Designing a minibinder against ribosomal protein uL24

The target is uL24, a protein of the large ribosomal subunit of Methanosarcina barkeri.

Target sequence: MVSKQPRKQRKARYNAPLHVRQKFMGARLSEALSKEYGTRSAAVIAGDTVKVMRGDYKGTEGKVQAVSLQDGTISVDGVISTKVDGTEVPRPIYPSNVMITKLELKDERRASSIKK

Starting binder, 93 residues: HDPYEDAIRFPMEMFAETAGDYLIEQGHPDIAARIRAVMEAGVSADEKMRRIEAIIDNYADEMSEETVLTLRDLLSMLRPMVRHIRAEAAANQ

In silico complex, binder last:
Amino acid sequence: MVSKQPRKQRKARYNAPLHVRQKFMGARLSEALSKEYGTRSAAVIAGDTVKVMRGDYKGTEGKVQAVSLQDGTISVDGVISTKVDGTEVPRPIYPSNVMITKLELKDERRASSIKK
Amino acid sequence: HDPYEDAIRFPMEMFAETAGDYLIEQGHPDIAARIRAVMEAGVSADEKMRRIEAIIDNYADEMSEETVLTLRDLLSMLRPMVRHIRAEAAANQ
């Protein structure tokens, strides 16, 4: 019997507009940053320093290398998995599981957009 | 005193703020208010997500297709975040 499975998988998935997804990609600010900026959270960007608050990598602190708006995840220095062939690749984590400890402020307007 | 309750509350609040602001921008402050009310109810996160999905479905004809799909996309991002946190809580019991 020939296996005839049409592999027609409708991958027509709608993604929210990028500015909406970016806002949802928030992480909690450290207590010091919260006090400084008058808010409890901020959208995570590459270059922020974060501490992993839960999961297998709890306690790891590192710089955010990438934000995946498509997957709703971030990659952080030191948060990696090792493939069978020994290659180390970023292990994506949810921003809800990290706390921002240092903000990337190369864009001057970011500080004012966070501040309440 | 439950550290996982706060952990679950954070992505739920990020969803409500994001979806609410988006709905206001799209001209639906009444629907945004309904979602906010769900977040204030004394029910589980799973029940809140079910009620939010019902709101989206019940008001779909009043919103553009893009608005409906955006809300559903945001909800689809929320569910695995909550599921992941609950799985960690169960593993630590």

The target site centres on a helical stretch where hydrophobic V20 and F24 lie beside positively charged R21 and K23. Around it are the loop from Y14 to P17, strand residues G26 to R28 and S41, and a patch containing R54, G55, Y94, S96 and N97. The binder meets this surface with helices 1 and 4.

Every structure and binding effect described here is computed rather than measured. Each mutant is built from, and compared with, the best design so far, called the template.

1. Which way does binding move with T70M and I85Y? Result: Downward; predicted binding deteriorates. On helix 4, T70 hydrogen-bonds to target Y14 and rests against A16 and P17. Methionine lacks that hydroxyl and instead touches target A16, V20 and R21, while the new tyrosine reaches target Y94 and N97. The lost hydrogen bond may matter, but the two substitutions cannot be judged separately, and neither is kept.

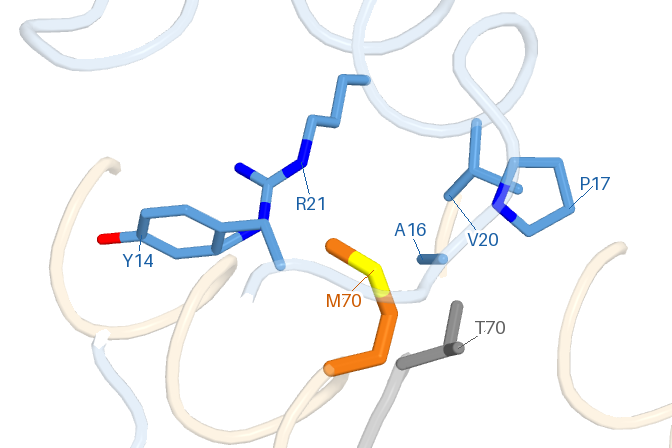
T70M beside target Y14, A16, P17, V20 and R21, with the old side chain gray, the new one orange and target residues blue. Each close-up shows one of several predicted models, with close polar atoms joined by dashes; the discussion ignores those that don't recur across predictions.

2. Does E88H cost us anything in binding? Result: Yes, a little predicted binding is lost. E88, on helix 4, hydrogen-bonds to the backbone of target G55, whereas histidine only leans against that residue. An acidic side chain may be better suited to the neighbourhood of target R54. The template stands.

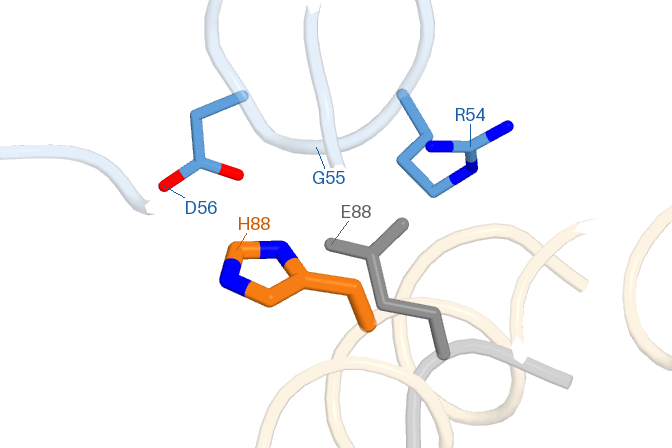
E88H with target R54, G55 and D56.

3. What impact do E40A and E66K have on binding strength? Result: Predicted strength is essentially unaffected. Position 40, on helix 2, has no lasting target contact in either form. On helix 4, E66 only grazes target Y14 and P17, and lysine settles against Y14. Binder E88 also loses its hydrogen bond, suggesting that this bond is dispensable. Neither substitution is carried forward.

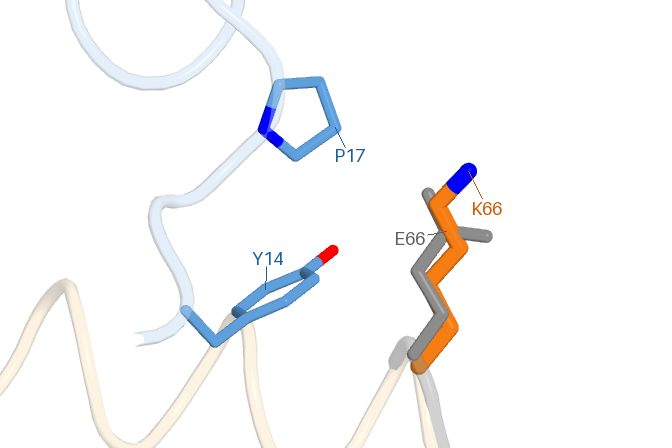
E66K with target Y14 and P17.

4. In which direction do K48F and L69E shift binding? Result: Neither; modelled binding stays about level. Position 48, on helix 3, remains out of steady contact. On helix 4, glutamate trades leucine's packing against target Y14 for a hydrogen bond to N15, and binder T70 loses its bond to target Y14. These changes may offset each other. The template is unchanged.

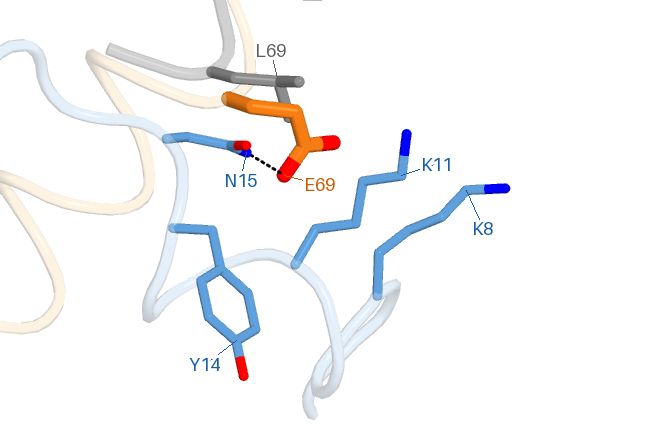
L69E with target K8, K11, Y14 and N15.

5. Is there a binding cost to D6V? Result: Yes, computed binding weakens. D6, on helix 1, brushes target R28, while valine makes no lasting contact. Binder T18 also loses touch with target V20 and K23, and binder T70 loses its hydrogen bond. A negative charge near the arginine may help seat this helix. Aspartate stays.

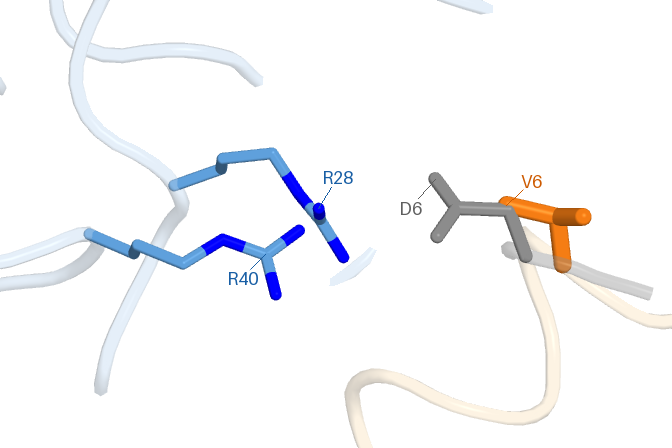
D6V with target R28 and R40.

6. How does E88Y affect binding strength? Result: Predicted strength decreases slightly. Tyrosine lies against target R54, G55 and N97 but gives up the backbone hydrogen bond, and binder D73 loses packing against target N15 and A16. As with histidine, a ring seems a slightly poorer match here than a carboxylate, so it is not kept.

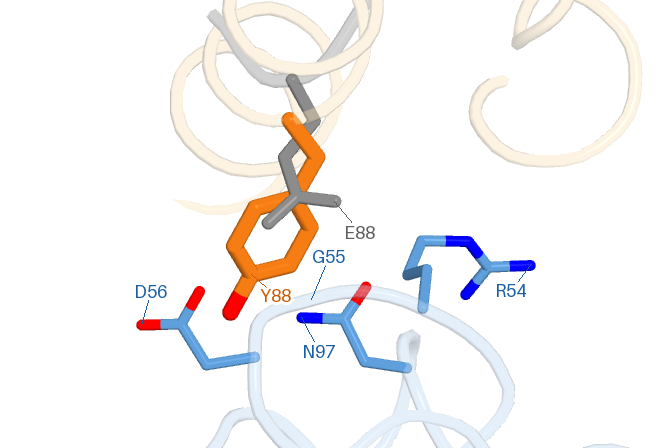
E88Y with target R54, G55, D56 and N97.

7. Which way does E25Q move binding? Result: Downward; modelled binding deteriorates. This helix 1 residue only skims target H19, as either acid or amide. Elsewhere, binder T18 and D73 lose contact with target K23 and N15, respectively. Removing negative charge near a basic target may be unfavorable, but the local contacts do not explain the drop. E25 remains.

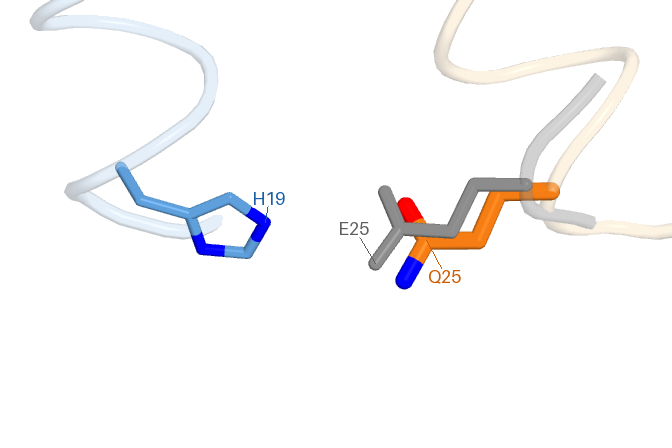
E25Q with target H19.

8. Does P80Y cost any binding? Result: Yes, the predicted loss is large. P80, on helix 4, lightly touches target Y94, and tyrosine finds no steady partner. Contacts also shift along helix 1, where binder F10, P11 and T18 part from target S41, S96 and V20, respectively. Proline constrains the backbone, so it may shape helix 4 in a way that lets both helices fit. The template keeps it.

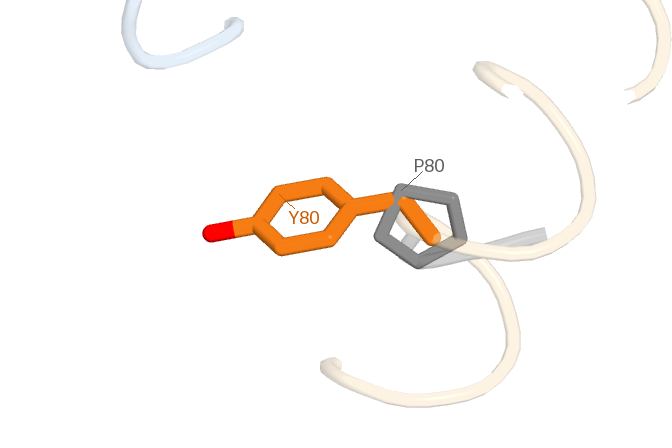
P80Y, with the old binder laid onto the new pose and no target residue near enough to draw.

9. What does L69A do to binding strength? Result: Computed strength decreases slightly. Alanine still touches target Y14, but neighbouring binder T70 loses its hydrogen bond to that tyrosine. The smaller side chain probably covers the ring less well than leucine, which is retained.

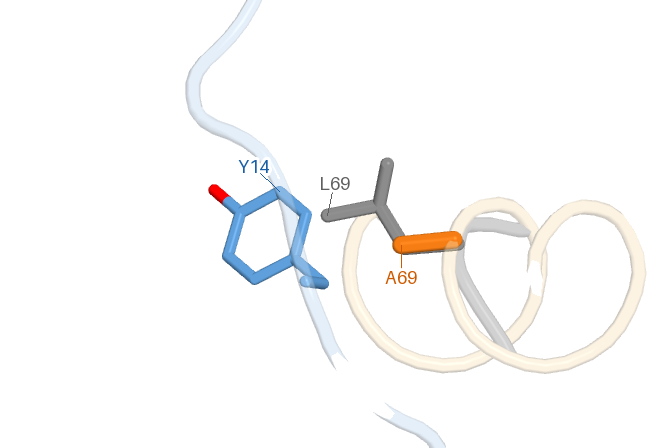
L69A with target Y14.

10. In which direction does binding change with M14R? Result: Upward; predicted binding improves. On helix 1, methionine touches only target F24. Arginine preserves that contact, reaches target G26, and hydrogen-bonds to target S41 and the backbone of K23. Its hydrocarbon stem can pack much as methionine does, while its tip donates hydrogen bonds, which likely explains how a positive residue suits this basic surface. This mutant becomes the template.

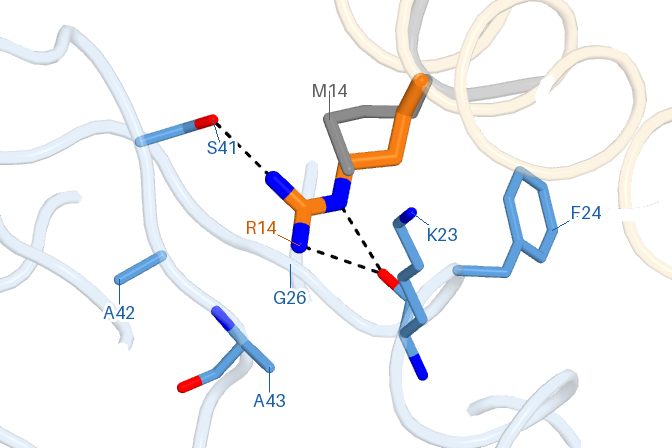
M14R with target K23, F24, G26 and S41 to A43.

11. Do F10L and R14D cost us binding? Result: Yes, modelled binding falls sharply. On helix 1, F10 spans target G26, A27, R28, S41 and S96, whereas leucine reaches only A27 and R28. Aspartate still touches target F24 and bonds to the G26 backbone, but arginine's bonds to target K23 and S41 disappear. Either smaller side chain could be responsible, and both are discarded.

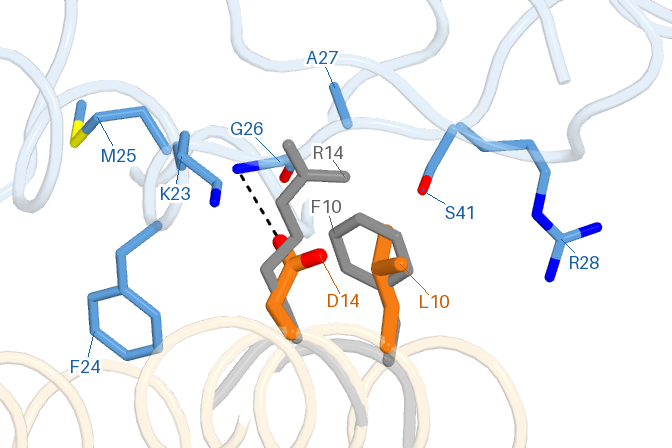
F10L and R14D with target K23 to R28 and S41.

12. What is the impact of E88D on binding strength? Result: Predicted strength is about the same. In this template, E88 only grazes target R54, G55 and N97, and the shorter aspartate grazes R54 and G55. Keeping the charge may be enough at this edge of the interface. The template retains glutamate.

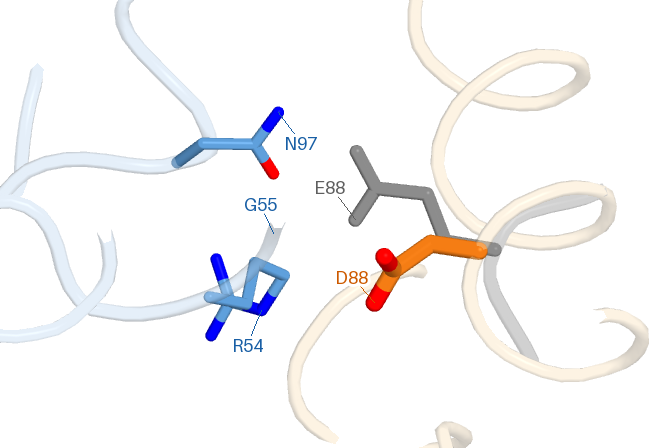
E88D with target R54, G55 and N97.

13. Which way does binding go with I24T and E53T? Result: Upward; computed binding improves. Neither position 24 on helix 1 nor position 53 on helix 3 holds a target contact, before or after. Binder E88 regains its bond to the target G55 backbone, but the contacts offer no clear explanation, and neither threonine can be credited alone. Both join M14R in the template.

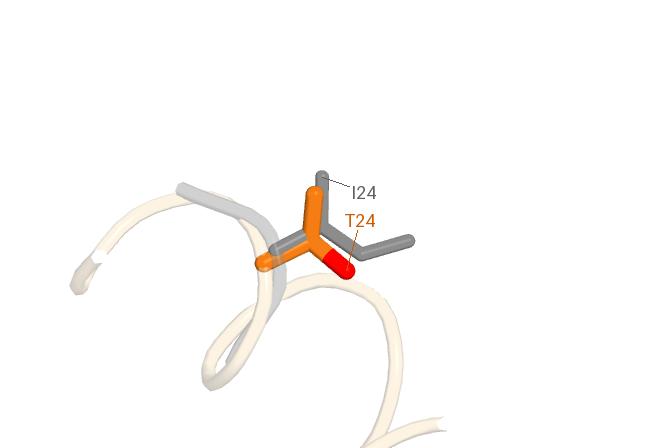
I24T, with no target residue near enough to draw.

14. Does H84Q carry a binding cost? Result: No, it gains predicted binding. On helix 4, glutamine rests against target Y94 and hydrogen-bonds to N97, just as histidine does. The flexible amide might allow better geometry, though the unchanged contacts cannot show this. H84Q enters the template.

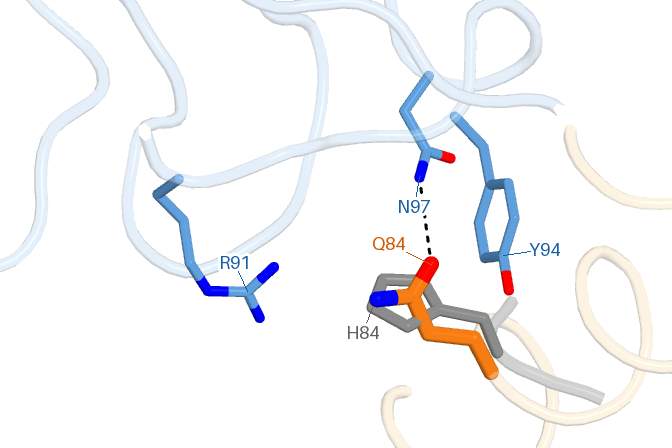
H84Q with target R91, Y94 and N97.

15. How does L78Y affect binding strength? Result: Modelled strength decreases. L78, on helix 4, sits against target F24, but tyrosine scarcely reaches that ring, and binder F15 loses its hold on it too. The bulkier, more polar side chain seems to disturb the hydrophobic cluster around the ring. Leucine stays.

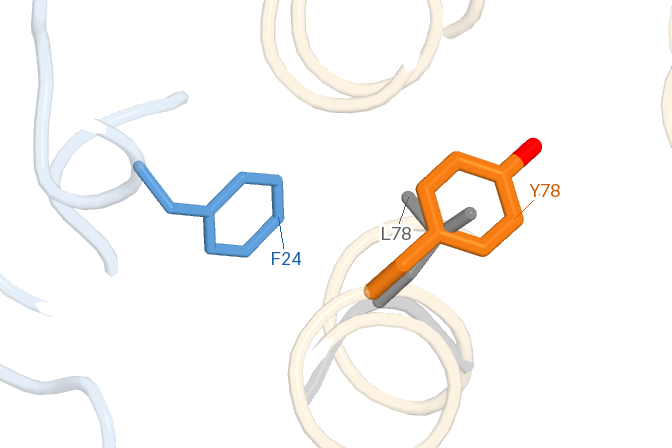
L78Y with target F24.

16. In which direction do R14M and D61G move binding? Result: Downward; predicted binding deteriorates greatly. Methionine keeps contact with target F24 but loses G26 and the hydrogen bonds to K23 and S41. Position 61, on helix 3, has no steady target contact either way. Mutant 10 points to the missing arginine as a cause, although glycine may also loosen its helix. Neither substitution is kept.

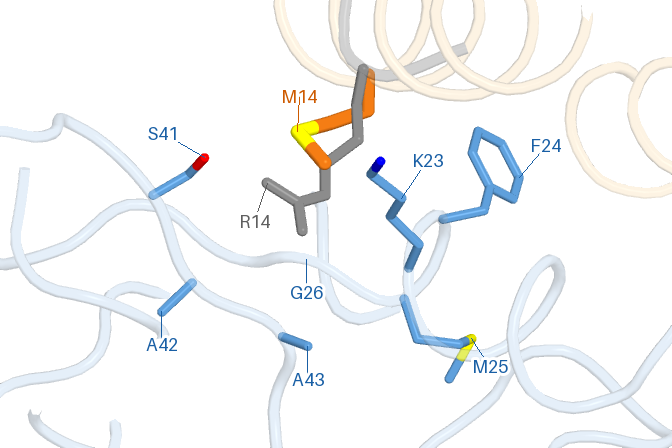
R14M with target K23 to G26 and S41 to A43.

17. Do D6Q and L69W cost anything in binding? Result: Probably, though the predicted loss is uncertain. Binder position 6 loses its backbone hydrogen bond to target R28. Tryptophan spreads across target A12, R13 and Y14 and bonds to the A12 backbone, while binder T70 loses its bond to target Y14. Mutant 5 makes the missing aspartate a suspect, but the effects are not separated. The template stands.

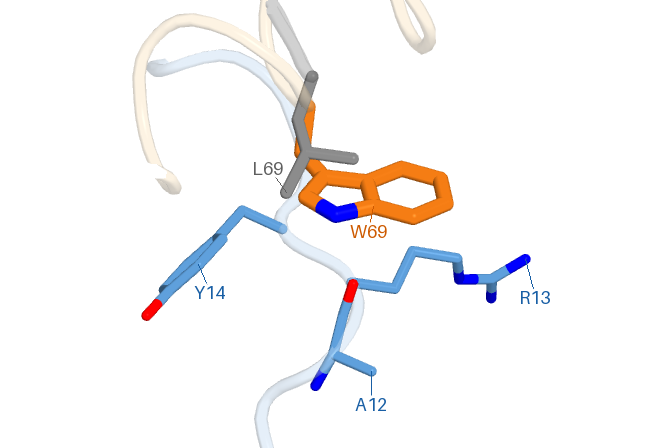
L69W with target A12, R13 and Y14.

The best design overall is mutant 14, carrying M14R, I24T, E53T and H84Q. It is predicted to bind far better than the starting design, and its interface is modelled with confidence.

Final sequence: HDPYEDAIRFPMERFAETAGDYLTEQGHPDIAARIRAVMEAGVSADEKMRRITAIIDNYADEMSEETVLTLRDLLSMLRPMVRQIRAEAAANQ

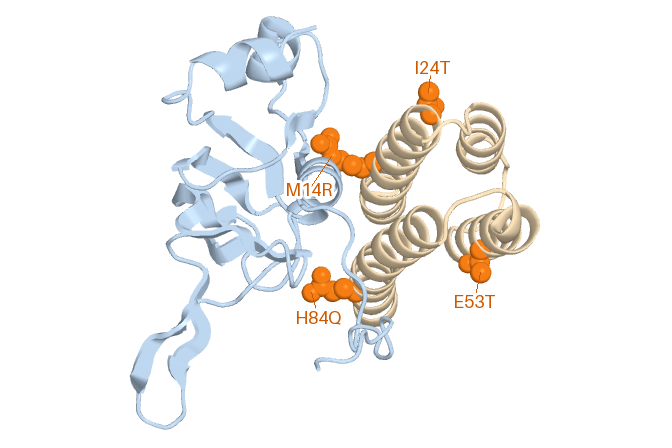
The final complex, with the target pale blue, the binder pale orange and side chains that differ from the start as orange spheres.

The predictions favor a binder that surrounds target F24 with hydrophobic side chains, here F15, L74, M77, L78 and M81. On helix 1, they favor arginine at position 14, which combines packing with hydrogen bonds to target K23 and S41. Beside it, aromatic F10 covers the target strands, and further along D21 forms a salt bridge with target K23.

On helix 4, the favored design holds target Y14 with L69 and the hydroxyl of T70, pairs D73 with target R21, and places glutamine at position 84 against target Y94 and N97. Several of these roles rest on modelled contacts alone. At the margins, the predictions prefer acids at binder positions 6, 25 and, mildly, 88, along with threonines at 24 and 53, tested only as a pair.

They argue against tyrosine in place of binder L78 or P80, against rings at position 88, and against giving up R14. For this target, the predictions favor snug hydrophobic packing bordered by well-placed polar groups over added bulk.